The target was the ubiquinone/menaquinone biosynthesis C-methyltransferase UbiE from Bacteroidota.

Target sequence: MTDHFAHRAADWDQPSKIKMTDKFVEELLLNLNLKSDWKALEIGAGTGLVGLKLLPSLKAVVFEDTSPAMLEVLKSKLKGDELVELVQGEIFEYQKQDIDLVFSCMAFHHIPDLDKALSHLASVTKKNAYVVIGDLIEEDGSFHRFEPIPHKGFNLKALSGKFKTAGFEVKNAYIYDTLERERIEGKISAYEQFILIAQKI

Starting nanobody, numbered sequentially along its chain: QVQLVESGGGLVRPGGSLRLSCAASGSISSLIVVGWYRQAPGKQRELVARITSYGRTDYADSVKGRFTISRDNAKNAVYLQMNSLKPEDTAVYYCNAVRLGDYVLEYWGQGTQVTVSS

A model of the two together, with the target as the first chain:
């Protein structure tokens, strides 16, 4: 029986994925000055396209992902002297209240219960910590080829309201990019990406 | 490798204007964010303004409406137009650039003095 995780993880680092995640890193850096004494948590770290680029600017990064194949690729990119934790599982597996920065690119739409997730993020973050989410604006389900997913993207006003209810102040939220992808044979569709920057009160 | 050369600092009266320039050289094709920081005597260095490769900007609250950052891709240069200058703007101003490669890399200029005094 063939393990398909290795093939999906190996195919993840295509130029289009690198370009997409680089734009998220650019927008994060425009909105925040990273501090070398910050500990960060990445939700849905994947192969590390975002978090490994930020790691040299931070004290430490906790990489969370449910995919062992993705985390194995991420681990293979480490030199071995980095301050890193790998957490295989959902965000609830991390329970220390020591996070200065949470960031996530294209993973938040996979979290079924956002209210529980945001309450959890509030519990693991320090006062004045930042949370940065990059994800899809609401779409018709074609981005995942109509496969079942918890969310087909987000409405920014509604998501901002959930952050506020969970004890965060939304500092900025805007559309920063449009992905053009063929998710239906013969058709190029447009998918808007937003960034939301919140700060724990 | 990116090298940053600042110019345009000097002495100006309150209410006056000054234009800082930062010329970038070397491997500029991957510069993602370029900006200006300042450090007044006895204070920590603080962000003044930043501009991305796409032209999006961010400003410190203390300078919004008075300062404008811009980028000239043809000349590989970034500018800070400073209007309505106040004595509180007195500082050494540093050009900063961020390059995105395998990791985020940061570059700094040597700084240029801006003095706002009557």
């Amino acid at each position: 029986m063939t393990d398909h995780f290795a093939h999906r993880a190996a195919d993840w680092d295509q130029p289009s994925k690198i370009k997409m995640t680089d734009k998220f890193v650019e927008e994060l850096l425009l909105n925040l000055n990273l501090k070398s004494d910050w500990k960060a948590l990445e939700i849905g770290a994947g192969t590390g396209l975002v978090g490994l680029k930020l790691l040299p600017s931070l004290k430490a990064v906790v990489f969370e992902d449910t995919s062992p194949a993705m985390l194995e690729v991420l681990k293979s990119k480490l030199k071995g002297d980095e301050l890193v934790e790998l957490v295989q599982g959902e965000i609830f597996e991390y329970q220390k209240q020591d996070i200065d920065l949470v960031f996530s690119c294209m993973a938040f739409h996979h979290i079924p219960d956002l209210d529980k997730a945001l309450s959890h993020l509030a519990s693991v973050t320090k006062k004045n910590a930042y949370v940065v989410i990059g994800d899809l604006i609401e779409e018709d389900g074609s981005f995942h080829r109509f496969e079942p997913i918890p969310h087909k993207g987000f409405n920014l006003k509604a998501l901002s309201g959930k952050f506020k209810t969970a004890g965060f102040e939304v500092k900025n939220a805007y559309i920063y990019d449009t992905l053009e992808r063929e998710r239906i044979e013969g058709k190029i569709s447009a998918y808007e990406q937003f960034i939301l920057i919140a700060q724990k009160i | 490798q990116v090298q940053l050369v600042e110019s345009g600092g000097g002495l100006v009266r309150p209410g006056g204007s000054l234009r800082l320039s930062c010329a970038a050289s070397g491997s500029i094709s991957s510069l993602i964010v370029v900006g200006w920081y300042r450090q007044a005597p006895g204070k920590q260095r603080e962000l003044v303004a930043r501009i991305t490769s796409y032209g999006r900007t961010d400003y410190a609250d203390s300078v919004k409406g008075r300062f404008t950052i811009s980028r000239d891709n043809a000349k590989n240069a970034v500018y800070l137009q400073m209007n309505s200058l106040k004595p509180e703007d007195t500082a050494v101003y540093y050009c900063n650039a961020v390059r995105l490669g395998d990791y985020v890399l940061e570059y700094w200029g040597q700084g240029t003095q801006v003095t706002v005094s009557s």

Every structure and every effect on binding described here was computed, and none was measured.

The first trial changed the binder's Leu100 to Tyr, in CDR3, and predicted binding was far weaker. The leucine had rested against the target's Asp22, Val25 and Lys53, whereas the tyrosine variant could not be placed reliably. Perhaps that helical patch had no room for an aromatic ring.

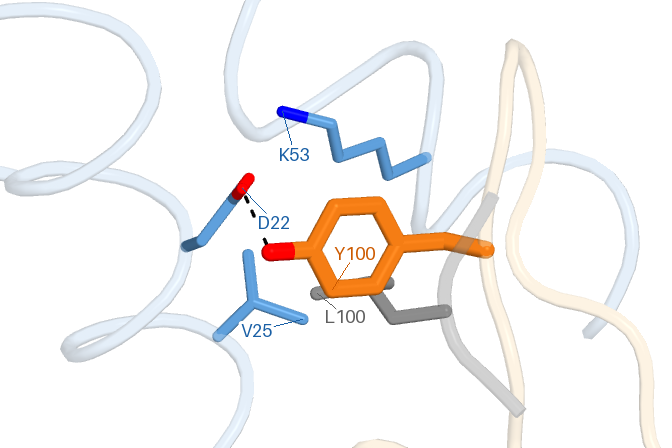
Leu100 to Tyr, with the old side chain gray, the new one orange, and target Asp22, Val25 and Lys53 blue. In every panel, a dashed line is a polar contact in that particular model; only those that persist from model to model count as bonds in the text.

The second trial combined Tyr54 to Leu, in CDR2, with Leu100 to Ile, and was predicted to be harmful. It removed a ring that had lain on the target's Lys23 and Glu26 and moved a branch point beside target Val25. The resulting complex was uncertain, and either change could have been responsible.

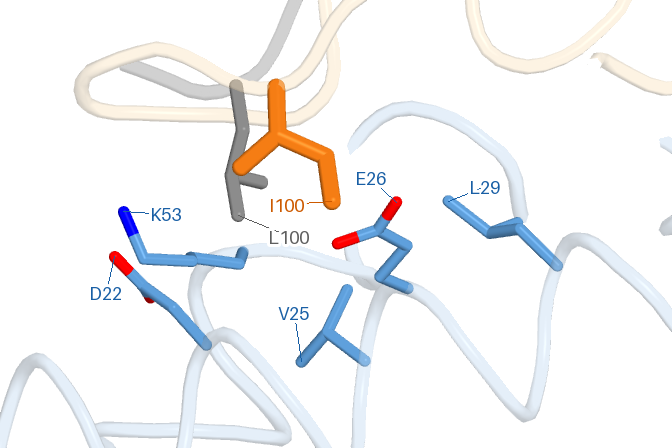
Leu100 to Ile, near target Asp22, Val25, Leu29 and Lys53.

Changing Ser53 to Tyr, in CDR2, was predicted to be neutral. The serine had only grazed the target's Glu26, and the tyrosine found no consistent partner, so the ring seemed to be tolerated without contributing. The starting design remained the parent sequence.

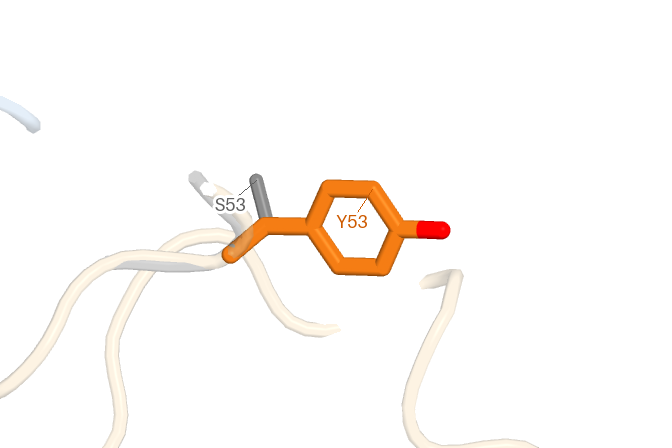
Ser53 to Tyr, with the old binder overlaid on the new pose and no target residue near enough to draw.

Next came Arg56 to Met with Leu100 to Lys, which left the nanobody far less likely to bind, by the model. The CDR2 arginine had formed a salt bridge with target Glu27 and a hydrogen bond to the backbone of target Tyr176. Methionine could replace neither, while lysine brought a positive charge to a position facing target Lys53. With no dependable structure, both remained possible causes.

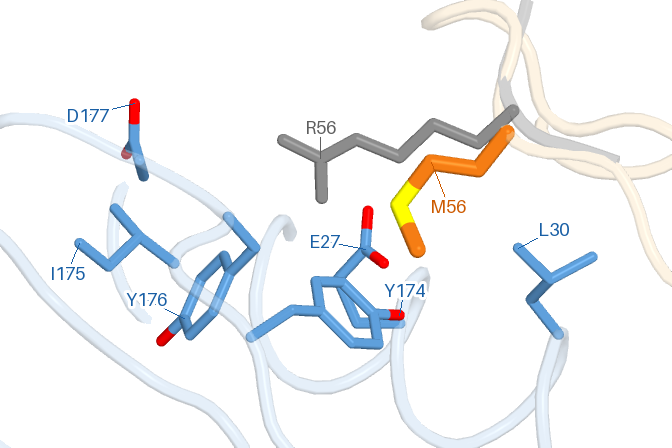
Arg56 to Met, overlaid on the earlier pose, near target Glu27, Tyr174 and Tyr176.

In CDR3, Tyr103 to Asp together with Val104 to Leu was expected to hurt badly. The tyrosine had covered the target's Leu52 and Pro56, and the valine had touched target Leu29 while sharing a backbone hydrogen bond with target Lys53. No clear binding mode emerged. A charge on a nonpolar patch, or extra bulk beside that bond, could explain the loss.

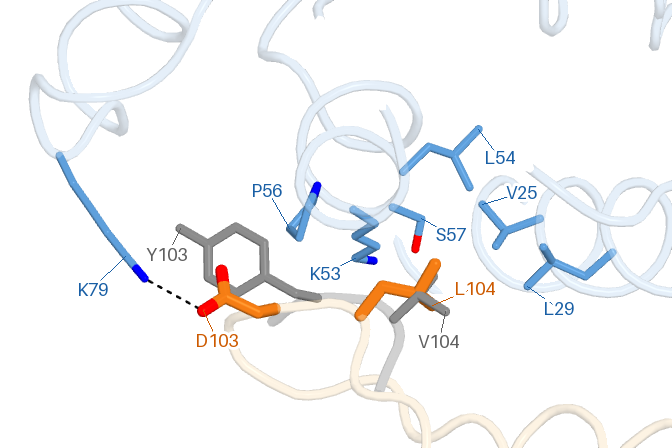
Tyr103 to Asp and Val104 to Leu, near target Leu29, Lys53 and Pro56.

Arg50 to Asn, in CDR2, paired with Gly101 to Asn, in CDR3, was predicted to be strongly deleterious. The arginine had hydrogen-bonded to the target's Asn33 and the backbone of its Leu29 and Leu32, while the glycine's backbone had bonded to target Lys53. The variant's placement was unresolved. Asparagine may have been too short at one site or too restrictive at the other.

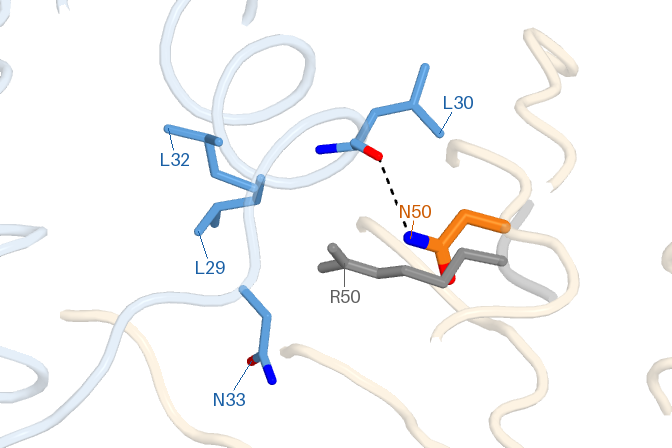
Arg50 to Asn, near target Leu29, Leu30, Leu32 and Asn33.

With Arg50 to Leu and Asp58 to Ile, both in CDR2, predicted binding was much weaker. Both original residues had leaned on the target's Leu30, yet making them hydrophobic gave no convincing complex. Leucine could not donate the arginine's side-chain hydrogen bonds, a plausible cost, although the isoleucine may also have mattered.

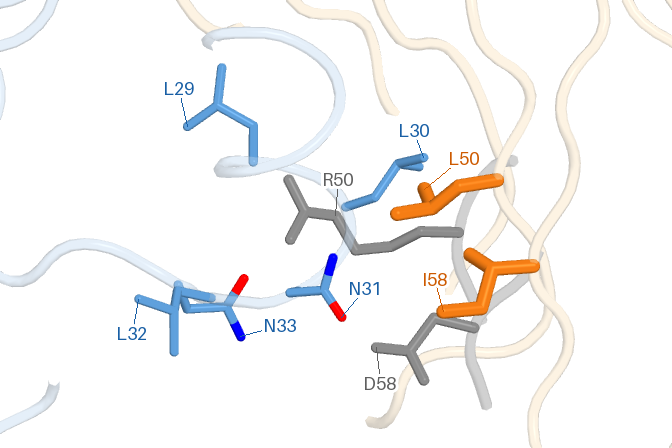
Arg50 to Leu and Asp58 to Ile, beside target Leu29 through Asn33.

The eighth trial, Tyr54 to Trp alone, was predicted to be very harmful. Tyrosine had fitted against the target's Lys23 and Glu26, but with tryptophan the model could not settle on an interface. The larger double ring may have been hard to accommodate along that helix.

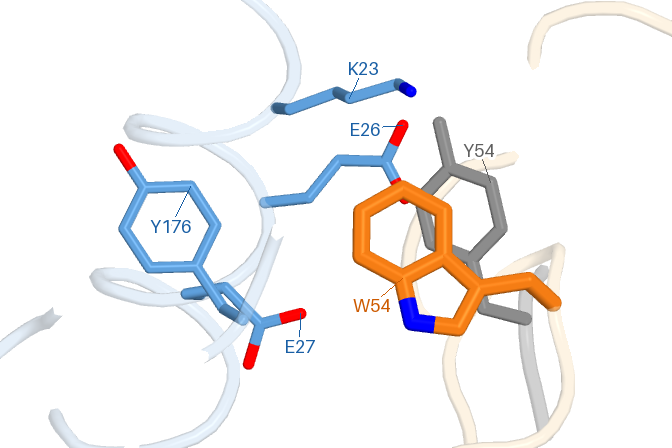
Tyr54 to Trp, near target Lys23, Glu26, Glu27 and Tyr176.

Changing Thr52 to Ser, in CDR2, made predicted binding far stronger. Threonine had contacted the target's Leu30, and serine reached both Leu30 and Glu26. The backbone of binder Ser53 gained a hydrogen bond to that glutamate, binder Val33 met target Leu29, and binder Arg50 traded its bond to the backbone of target Leu32 for one to Asn31. Removing a methyl group apparently let the loop sit closer to the helix. This variant became the parent sequence.

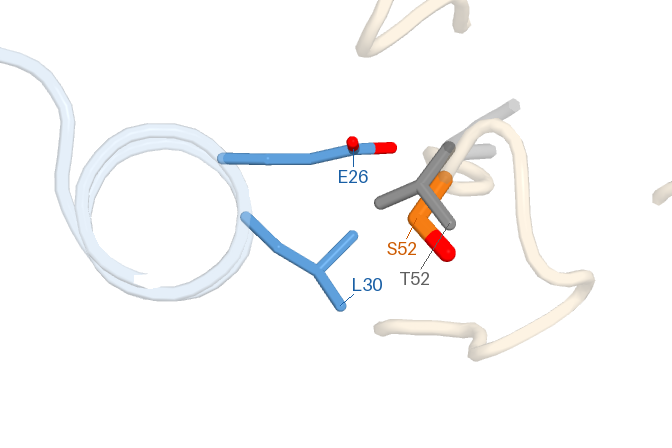
Thr52 to Ser, beside target Glu26 and Leu30.

At the same position, Ser52 to Phe was expected to hurt severely. The serine's fit against the target's Glu26 and Leu30 gave way to an uncertain complex. Taken with the preference for serine over threonine, this suggested a tight space suited to a very small side chain.

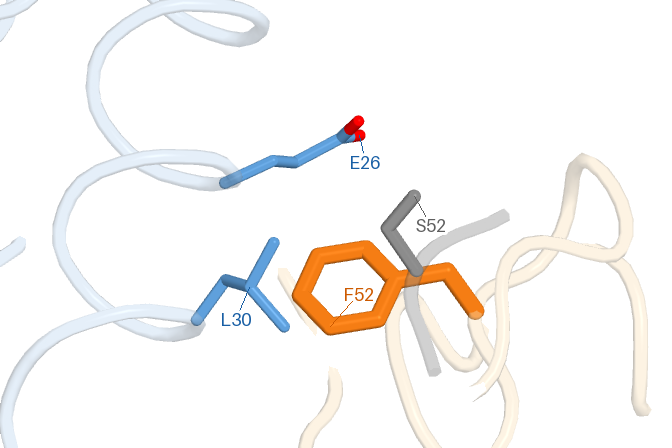
Ser52 to Phe, beside target Glu26 and Leu30.

A variant carrying Arg50 to Gln and Arg56 to Ser was much less likely to bind, by the model. The first arginine had bonded to the target backbone from Leu29 to Asn31, and the second had paired with target Glu27. No reliable arrangement replaced these contacts. Lost reach and positive charge probably mattered, though the two changes could not be separated.

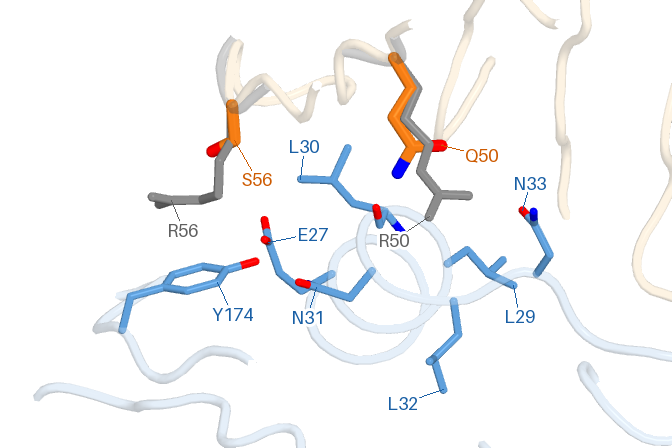
Arg50 to Gln and Arg56 to Ser, overlaid on the earlier pose, near target Glu27, Leu30, Asn33 and Tyr174.

The twelfth trial joined Asp58 to Asn with Val98 to Leu, in CDR3, and was predicted to be beneficial. Asparagine kept the contact with target Leu30 and added a hydrogen bond to its backbone, plausibly because an amide can donate where a carboxylate cannot. The longer leucine settled against target Leu29, which valine had scarcely reached. Binder Arg50 also shifted its backbone bonds from target Leu30 and Asn31 to Leu32, and lay against Asn33. Neither change was tested alone, and both entered the parent sequence.

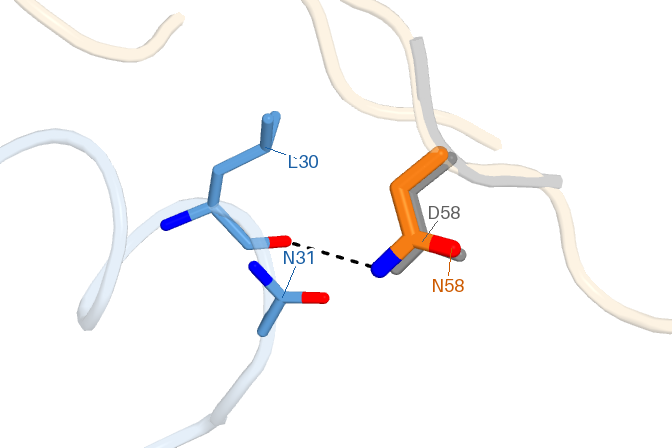
Asp58 to Asn, beside target Leu30 and Asn31.

Arg56 to Leu, on its own, left predicted binding far weaker. Arginine had made the salt bridge to target Glu27 and stretched across target Leu30 and Tyr174, whereas leucine only brushed these residues. The site therefore appeared to need length and positive charge, which a shorter hydrocarbon could not supply.

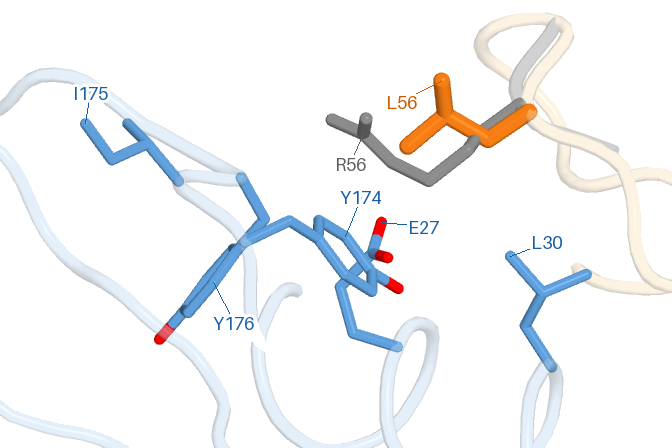
Arg56 to Leu, near target Glu27, Leu30 and Tyr174.

In CDR1, Ile32 to Leu was predicted to be harmful. Both isomers touched the target's Glu26, and the only contact lost was elsewhere, between binder Arg50 and target Asn33. The contacts did not clearly explain this result.

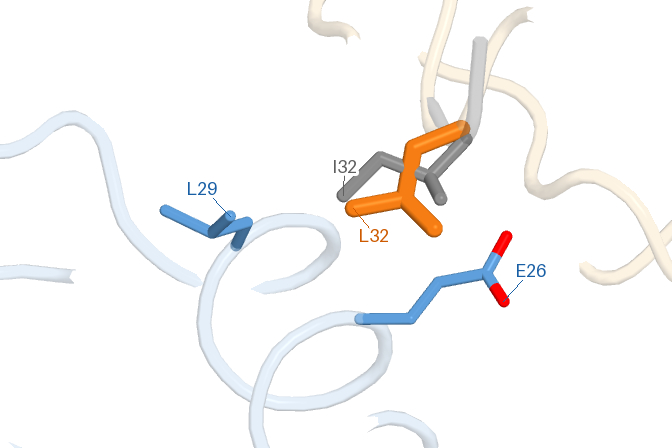
Ile32 to Leu, beside target Glu26 and Leu29.

Combining Arg50 to Val with Ser52 to His was predicted to be highly deleterious. Valine could not reproduce the arginine's bonds to the backbone of target Leu29 and Leu32, and histidine put a ring into the seemingly narrow space by target Glu26 and Leu30. Either might account for the lack of a trustworthy complex.

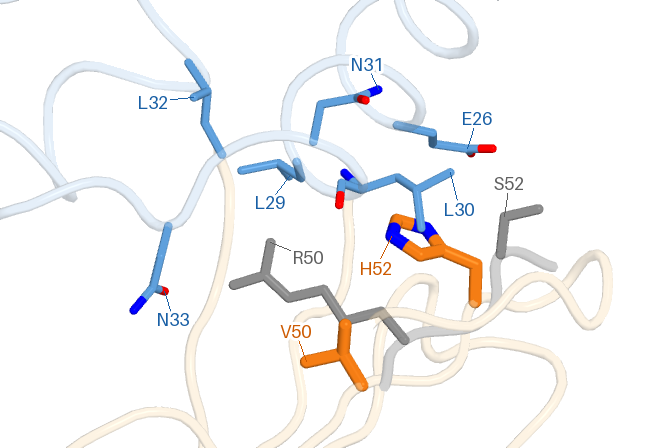
Arg50 to Val and Ser52 to His, near target Glu26 and Leu29 through Asn33.

Arg50 to Tyr with Gly101 to Phe made binding far less likely, by the model. The glycine had only skimmed target Lys53, while the arginine had held the target backbone at Leu29 and Leu32. The variant had no well-defined placement, perhaps because tyrosine could not match those bonds or because phenylalanine crowded CDR3.

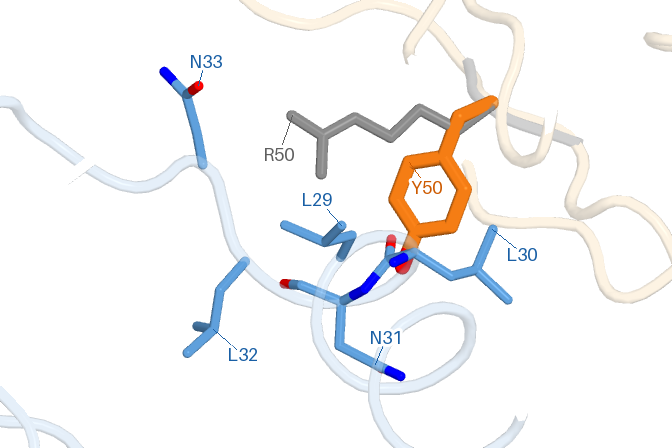
Arg50 to Tyr, overlaid on the earlier pose, beside target Leu29 through Asn33.

Then Tyr54 to Ser with Asp102 to Ala, in CDR3, was predicted to be harmless. The tyrosine had lain along the target's Lys23, Glu26 and Glu27, hydrogen-bonding to the last, and serine kept only glancing contact. Binder Arg56 gained packing against that same Glu27, possibly compensating, while position 102 hardly met target Lys53 before or after. The ring thus seemed dispensable in this setting, but the parent sequence was kept.

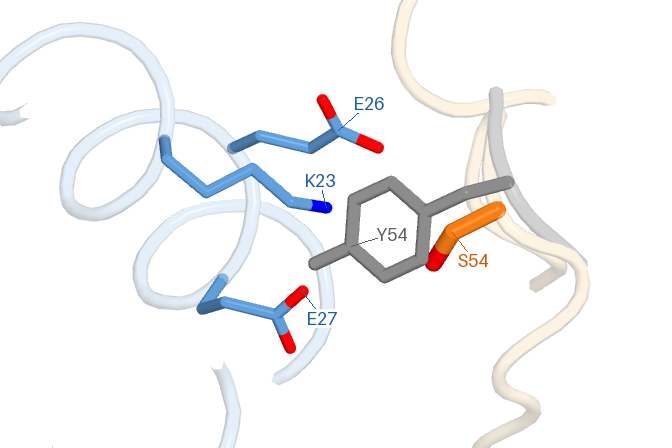
Tyr54 to Ser, near target Lys23, Glu26 and Glu27.

Changing Val33 to Ser, in CDR1, was expected to hurt greatly. Valine had nestled against the target's Leu29 and Leu30, whereas serine made no lasting contact. Binder Arg50 also lost its bonds to the target backbone and its packing on Asn33, although binder Gly101 regained a backbone bond to target Lys53. The nonpolar valine probably both covered the leucines and helped keep the arginine's end of the interface seated.

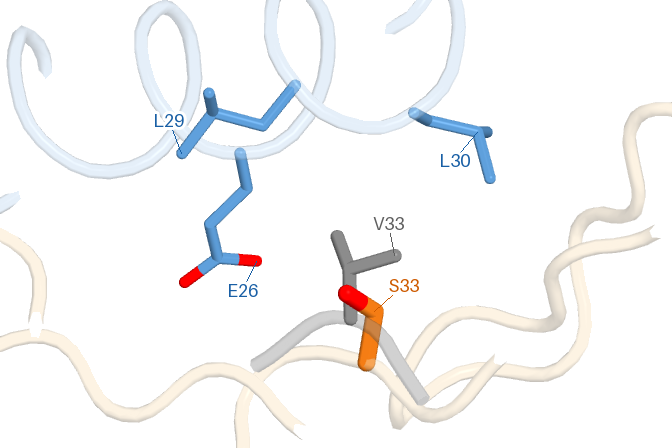
Val33 to Ser, near target Glu26, Leu29 and Leu30.

The best design overall carried Thr52 to Ser, Asp58 to Asn and Val98 to Leu, with a confidently modelled interface and far stronger predicted binding than the start.

Final sequence: QVQLVESGGGLVRPGGSLRLSCAASGSISSLIVVGWYRQAPGKQRELVARISSYGRTNYADSVKGRFTISRDNAKNAVYLQMNSLKPEDTAVYYCNALRLGDYVLEYWGQGTQVTVSS

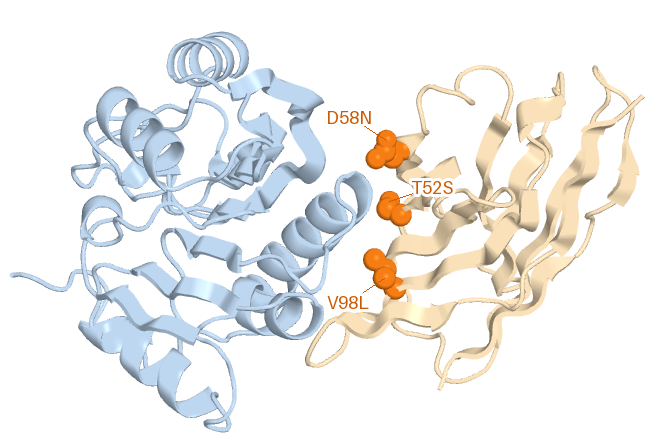
The final complex, with the target pale blue, the binder pale orange, and the changed side chains Ser52, Asn58 and Leu98 as orange spheres.

The predictions favored a binder that fitted closely around the target's Leu29 and Leu30, with nonpolar Val33 and a very small Ser52, helped by the pairing of a longer Leu98 and a hydrogen-bonding Asn58. Around this core they favored long, positive side chains: Arg56 for the target's Glu27, and Arg50 for the target backbone at the helix end, although Arg50 was never changed alone. In CDR3 they favored keeping Leu100, Tyr103 and Val104 against the patch formed by target Val25, Leu29, Lys53 and Pro56. They argued against bulk at binder position 52, tryptophan at 54, tyrosine at 100, leucine at 32, serine at 33, and giving up either arginine.